Side-chain substitutions in a minibinder against quinol monooxygenase YgiN

The starting design was a helical minibinder of 94 residues that laid its second helix across helix, loop and strand residues of quinol monooxygenase YgiN from Pseudonocardiaceae. All structures and outcomes were computed, with each verdict resting on a score for the predicted interface and none on an experiment.

Target sequence: MILTITELLVVPGAEAEFLIAVDKALPELLGAAGCHSARLVRCTSAPERFVLLSEWATLESHTEDFYRSEAFLRWRDAVSEHLCEPPRVEHAEDLTGLITR

Starting binder sequence: GELFELAERRILELEREILRAHARSPGIPELARELIKIVWLFAAFADGREGRELEERFRRARSPEEKRRILEEYLAKGKEYVAAAVEAYLRALQ

The two are predicted to dock like this:
């Protein structure tokens, strides 16, 4: 299981518009083959800073399949409308199952 | 990695040059948004198999000249990827 961590910096004052855009586009992400879940969180000390946490079956389901899909392009268009800078994306192995045994 | 950061810097420095040259143009905010989208597609290339392979080659390169050649190859391939993705997207909208 892969957890993808996407850091999103929103133009100050556009946070509500950003959330509307994400909510509308979220089916593009959640409908992608291999995507198991998505959670959007906001930094409590910086209201313009958001992190999207998404779970993926494999790294390739995100980096090959999703990134090459029309769904990604529609997702990207919607999310980018209110950003100040390009997102930062990291992929991490979810080790929770190993530490809770 | 380091290779992507160098490529991103080149792309963003070009953006700054364009913005300075067109400081009074009403199209500047739209250009900045399009550049964000372009950089995100380039990051998608970087995360893929080909992008990761070039990052590893860059890390192993032993001379500044070889590193520079790899950076130019990376920029060229990333640009091809971005162009192909945009063309495919536009075709699907028809």
């Amino acid at each position: 299981m892969i957890l993808t961590i996407t850091e999103l910096l929103v133009v100050p004052g556009a946070e509500a518009e950003f959330l509307i855009a994400v909510d509308k586009a979220l089916p593009e992400l959640l409908g992608a083959a291999g995507c198991h879940s998505a959670r959007l969180v906001r930094c409590t000390s910086a209201p313009e800073r958001f992190v999207l946490l998404s779970e993926w079956a494999t790294l390739e389901s995100h980096t090959e399949d999703f990134y090459r899909s029309e769904a990604f392009l529609r997702w990207r268009d919607a999310v980018s409308e209110h950003l100040c800078e390009p997102p930062r994306v990291e992929h991490a192995e979810d080790l929770t199952g190993l530490i809770t045994r | 990695g380091e290779l992507f950061e160098l490529a991103e810097r080149r792309i963003l420095e070009l953006e700054r040059e364009i913005l300075r040259a067109h400081a009074r143009s009403p199209g500047i905010p739209e250009l900045a948004r399009e550049l964000i989208k372009i950089v995100w597609l380039f990051a998608a290339f970087a995360d893929g198999r080909e992008g990761r392979e070039l990052e590893e080659r860059f890390r192993r390169a032993r001379s500044p000249e070889e590193k520079r050649r790899i950076l130019e190859e990376y920029l060229a391939k990333g640009k091809e990827y971005v162009a192909a993705a945009v063309e495919a997207y536009l075709r699907a909208l028809q």

Along binder helix 2, I36 rested on the target loop from L83 to P86, and W40 lay among target F72, W75, R76, V79 and P87. Binder K37 packed against target R76, D77 and S80, with a backbone hydrogen bond to R76 and a salt bridge to D77. Further along, binder A44 touched target Y67, and binder D47 hydrogen-bonded to target Y67 and H91. Each step modified the current lead, initially this design, and only superior variants were carried forward.

Step 1, R33Y/K37H/A92E, was inferior by the score. The original side chains had met target E81, the R76 to S80 stretch and E70, respectively. The variant could not be placed reliably, but removing two positive charges and adding a negative one plausibly suited this largely acidic surface poorly.

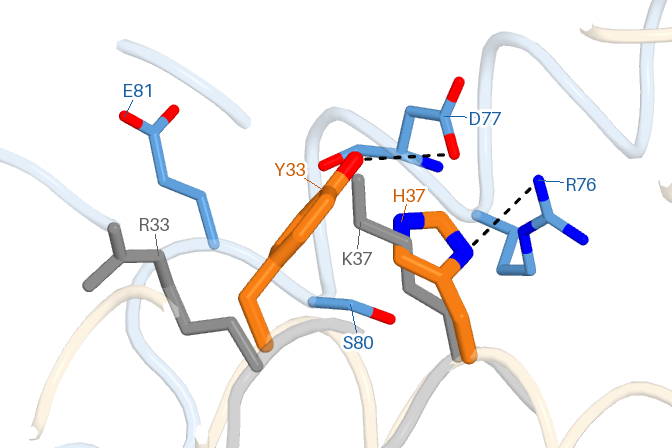
K37H and R33Y near target R76, D77, S80 and E81, with old side chains gray, new ones orange and target residues blue. Dashes in these pictures mark polar contacts in a single prediction; a bond that most other predictions lack is treated as absent in the text.

Step 2 combined W40Y/A44F/D47N and scored as far inferior. It altered the large ring beside target F72 and P87 together with two residues facing target Y67. No dependable pose emerged, and the loss could not be assigned to one substitution.

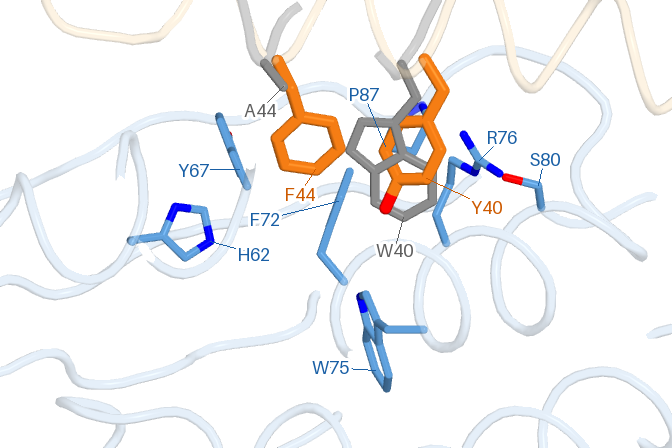
W40Y and A44F with target Y67, F72, W75, R76 and P87.

In step 3, K37Q alone was inferior, and its placement was uncertain. Glutamine is shorter than lysine and uncharged, so it probably matched the surface around target D77 and S80 less well.

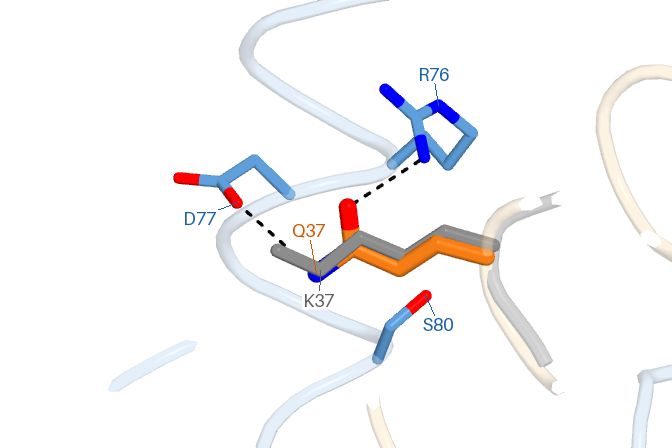
K37Q beside target R76, D77 and S80.

The score rated step 4, I36R/D47R/Y89F, inferior. It put a charge where isoleucine had covered the target loop, reversed the charge facing target Y67 and H91, and removed a hydroxyl that had bonded to target D77. Any of these could have mattered, and the model offered no trustworthy new contacts.

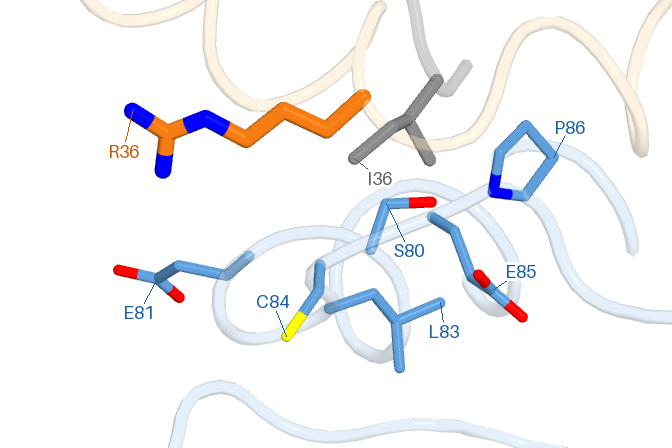
I36R, laid onto the earlier design's pose, near target L83, C84, E85 and P86.

Step 5, P29R/A32Q/D47Q, was far superior by the score and became the current lead. Binder positions 29 and 32 had made no consistent contact, but R29 now hydrogen-bonded to the target backbone at E81 and L83, and Q32 did so at C84. Binder Q47 kept the aspartate's contacts and also reached the backbone of target V89, while binder R52 gained a salt bridge to target E60. Longer polar side chains appeared to reach exposed backbone at both ends of the site, although their contributions were not separated.

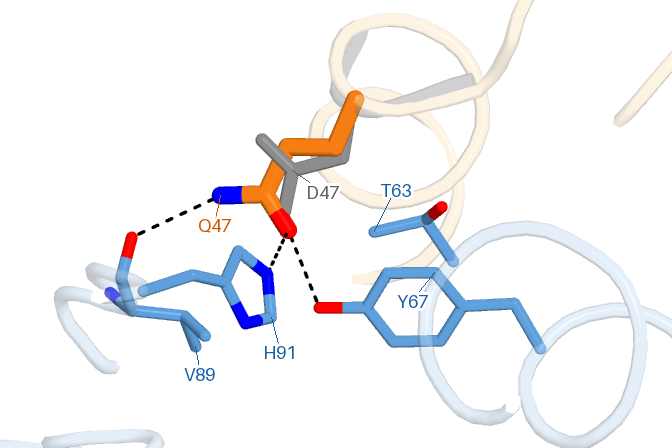
D47Q among target T63, Y67, V89 and H91.

H22F, in step 6, proved inferior. Neither residue at this helix 1 position engaged the target steadily. Binder L41 lost its packing against target F72 and R76, but the contacts did not reveal why.

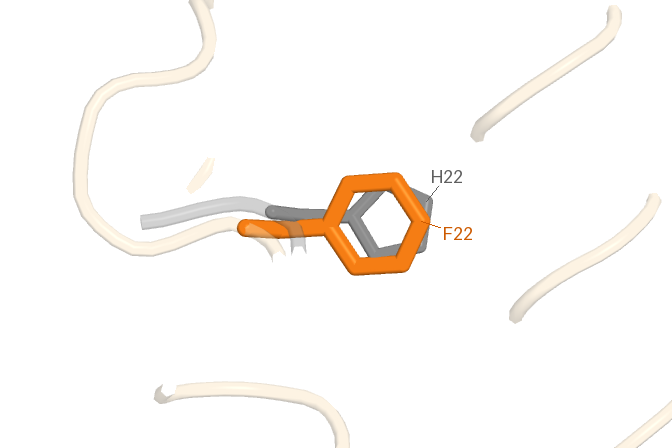
H22F, with no target residue close enough to draw.

Step 7 introduced I36M/Q47W/A92R, which was far inferior and yielded no reliable pose. Tryptophan was unlikely to reproduce the glutamine's hydrogen bonds, though the substitutions facing the target loop and target E70 may also have contributed.

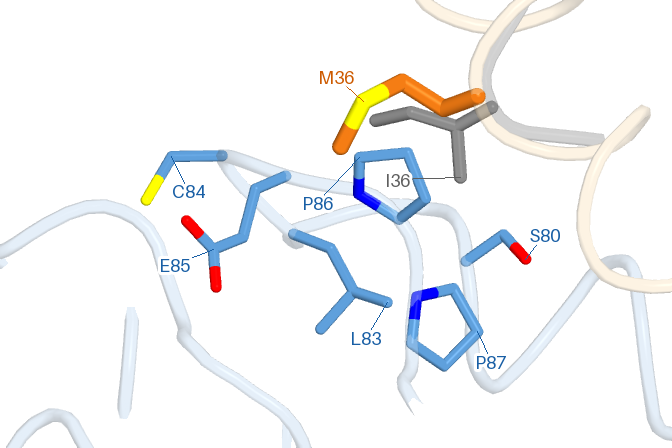
I36M against target S80 and L83 through P87.

Q47A, in step 8, was far inferior by the score. A methyl group cannot make the side-chain hydrogen bonds that had linked this position to target Y67, H91 and V89. The complex became uncertain, suggesting that this polar network anchored the end of helix 2.

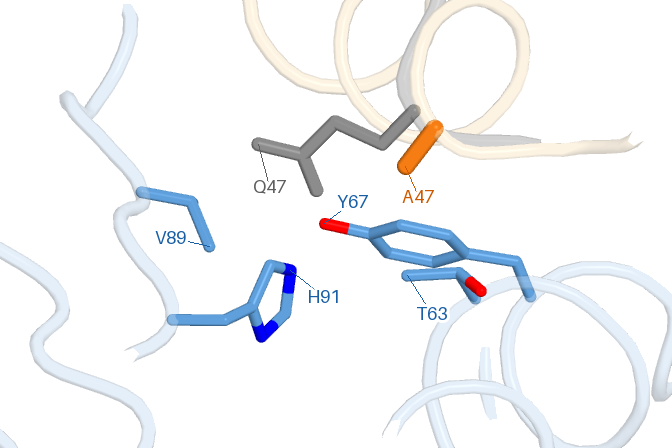
Q47A, overlaid on the earlier pose, with target T63, Y67, V89 and H91.

Step 9, V39Y, gave a far inferior design. Tyrosine touched target P86 as valine had, but binder I36 and W40 gained contacts with target S80, while binder K37 lost both that residue and its backbone hydrogen bond to target R76. The long aromatic side chain may have shifted how the helix sat.

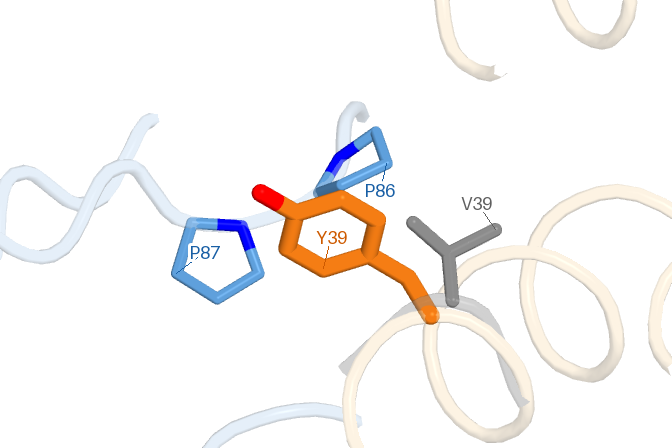
V39Y next to target P86 and P87.

In step 10, G78A scored as inferior. This helix 4 position had no stable target contact before or after. Binder W40 gained target W75, binder L41 lost target F72, and binder R52 switched from target E60 to E64. Any effect of the added methyl was presumably indirect.

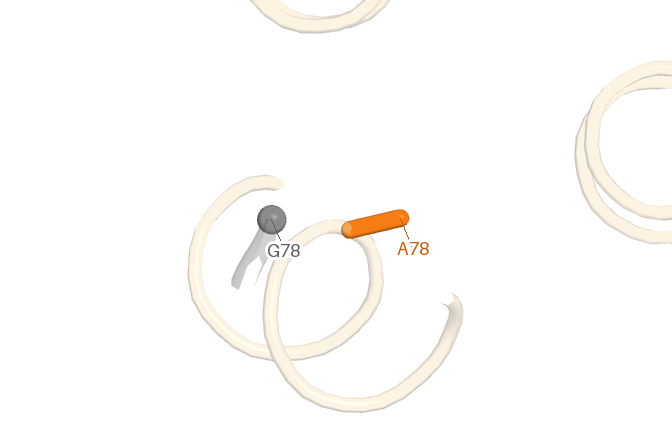
G78A, with the old binder laid onto the new pose and no target residue near enough to draw.

Step 11, K37W, was far inferior, with no well-defined placement on the target. A broad, rigid ring probably could not lie along target R76, D77 and S80 as the flexible lysine had.

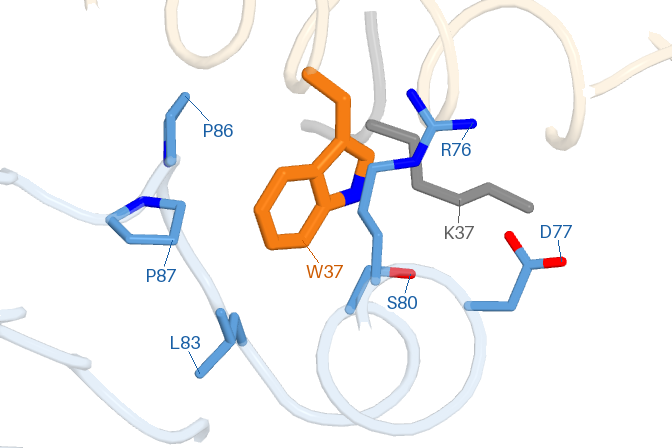
K37W near target R76, D77, S80 and L83.

V39H, in step 12, was superior by the score and joined the current lead. Histidine preserved valine's packing against target P86, and its compact ring may have covered the proline without the crowding inferred for tyrosine. The contacts did not fully explain the gain, since binder K37 lost its salt bridge to target D77 and binder L41 lost target F72. K37 was, however, no longer close to the like charge of target R76.

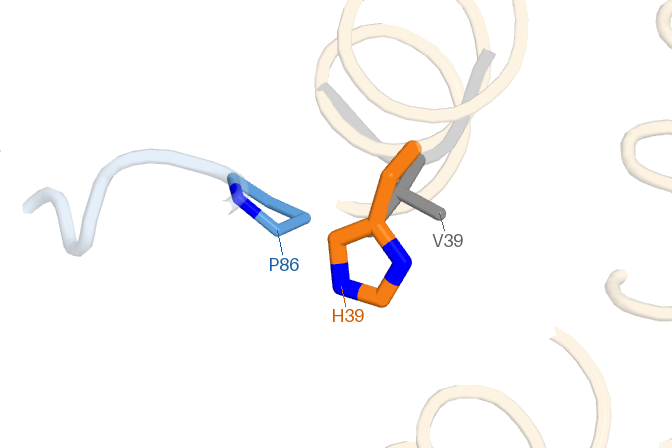
V39H beside target P86.

Step 13, Q32G/L41Y/R52K, came out far inferior. Binder Y41 kept leucine's contact with target R76, added a hydrogen bond to it and reached target F72. However, G32 lost the bond to target C84, and K52 only grazed target L59 where arginine had paired with target E64. Binder R29 and K37 also lost their backbone hydrogen bonds with the target. These losses apparently outweighed the gains, and glycine may also have loosened the helix.

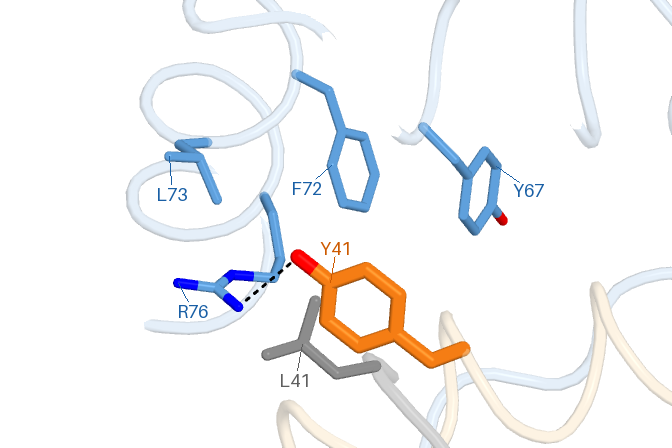
L41Y among target Y67, F72, L73 and R76.

By the score, A44I in step 14 was far inferior. Isoleucine touched target F72 as well as Y67, but binder Q47 lost its packing and hydrogen bond with Y67. The branched side chain seemed to gain contact at its neighbor's expense.

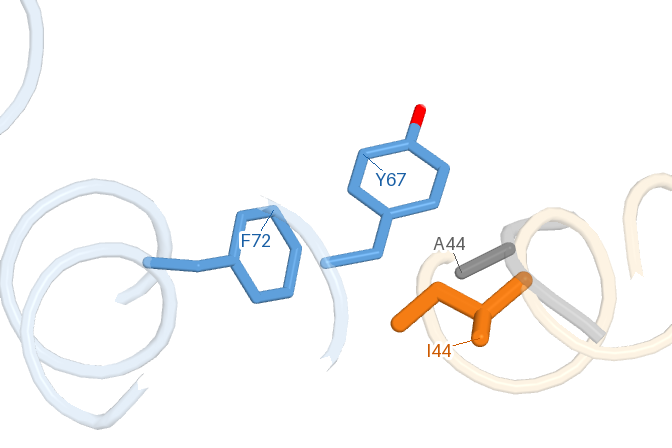
A44I with target Y67 and F72.

Step 15 tested K37Y, which was far inferior. Tyrosine retained the backbone hydrogen bond to target R76 and packing against D77, but no longer packed against R76 or S80. Binder R29 lost its bonds to the target backbone and binder L12 left target P86, suggesting that the ring disturbed more than its own site.

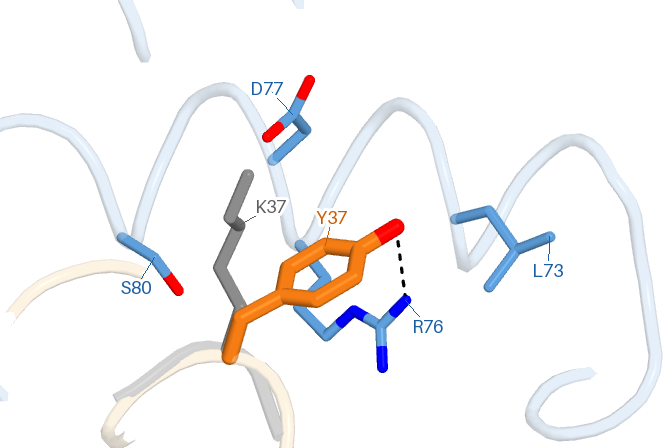
K37Y near target L73, R76, D77 and S80.

I36R/K37Y/A44L, in step 16, scored as far inferior and could not be positioned with confidence. K37Y had already been unfavorable alone. A charge against the target loop and extra bulk against target Y67 did not rescue it.

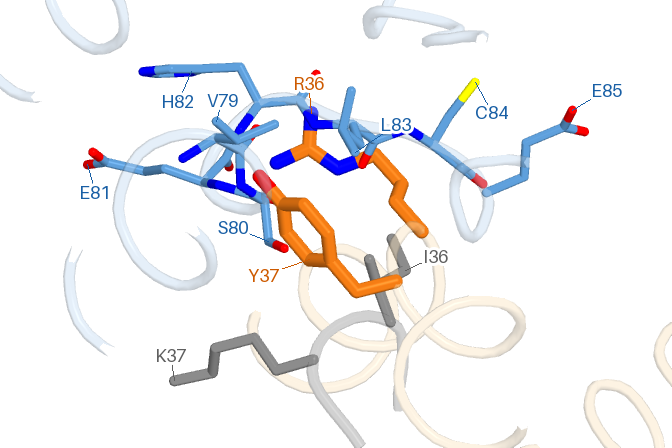
K37Y and I36R, superimposed on the earlier pose, with target V79 through E85.

Step 17, A43I, was superior by the score and was carried forward. Alanine had made no lasting contact, whereas isoleucine packed against target P87 and V89. The larger hydrophobic side chain probably filled unused space, as the other contacts were unchanged.

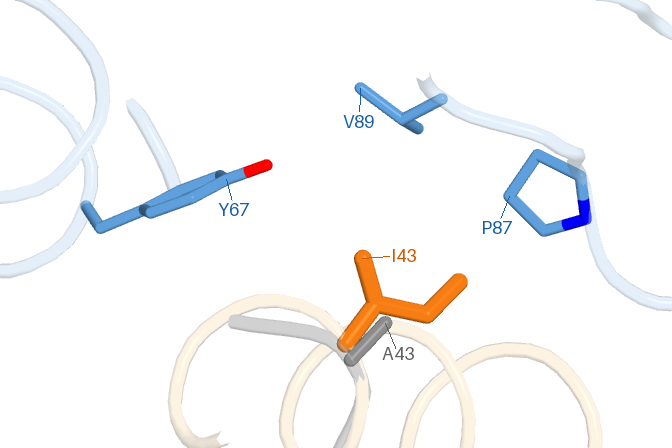
A43I near target Y67, P87 and V89.

In step 18, A44M was inferior to the current lead. Methionine added target F72 to alanine's contact with Y67, but binder K37 lost target S80 and binder R49 lost its backbone hydrogen bond to target E64. As with isoleucine, the position appeared to have little spare room.

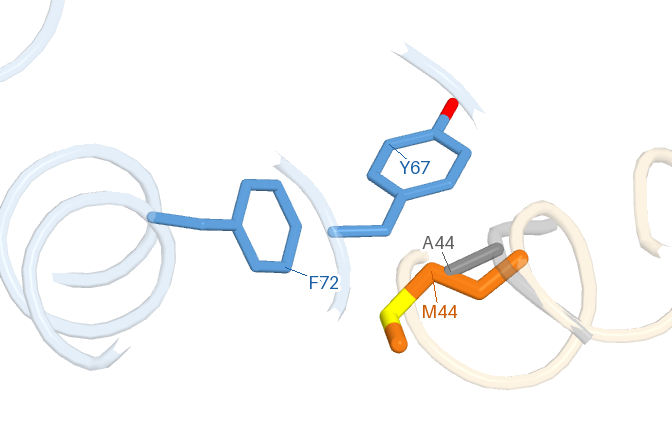
A44M beside target Y67 and F72.

Step 19, W40V/L41R/I43L, was far inferior, and its pose was unresolved. It removed the ring that had spanned target F72, R76, V79 and P87, placed a positive charge near target R76, and reshaped the side chain facing target P87 and V89. Lost packing and charge repulsion were both plausible causes, but neither was isolated.

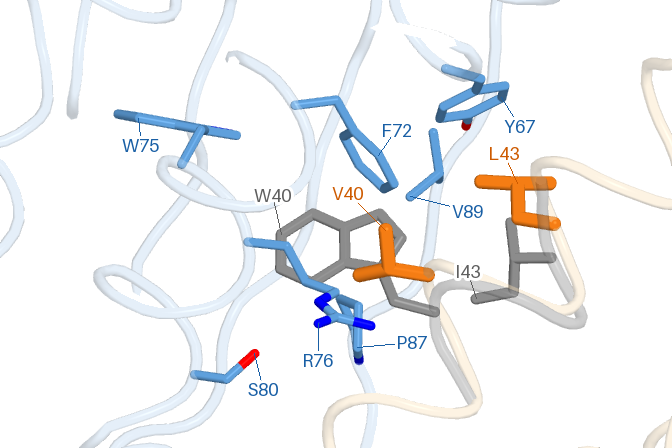
W40V and I43L, laid onto the earlier pose, with target F72, W75, R76, P87 and V89.

The best design came from step 17 and carried P29R/A32Q/V39H/A43I/D47Q. It was far superior to the start by the score, and its interface was predicted with confidence.

Final binder sequence: GELFELAERRILELEREILRAHARSPGIRELQRELIKIHWLFIAFAQGREGRELEERFRRARSPEEKRRILEEYLAKGKEYVAAAVEAYLRALQ

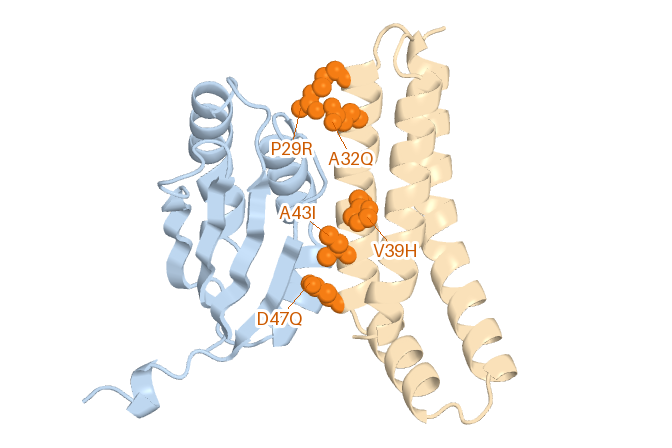
The whole final complex, with the target pale blue, the binder pale orange and side chains that differ from the start as orange spheres.

For this target, the predictions favored a binder helix with a closely packed middle and long polar side chains at both ends. Binder R29 and Q32 bonded to the target backbone between E81 and C84, while binder Q47 engaged target Y67, V89 and H91. Of these three, only position 47 was tested alone. Between them, the favored residues were I36 on the target loop, a compact H39 ring on target P86, a hydrophobic I43 on target P87 and V89, and a broad W40 between the target helix and P87, although I36 and W40 were only varied in combinations. Binder position 37 did best as a slender, flexible lysine, and position 44 as a small alanine. The predictions disfavored aromatic rings or glutamine at 37, tyrosine at 39, added bulk at 44 and loss of hydrogen bonding at 47, as well as H22F and G78A away from the interface. Added packing was favored where it left the surrounding hydrogen bonds intact.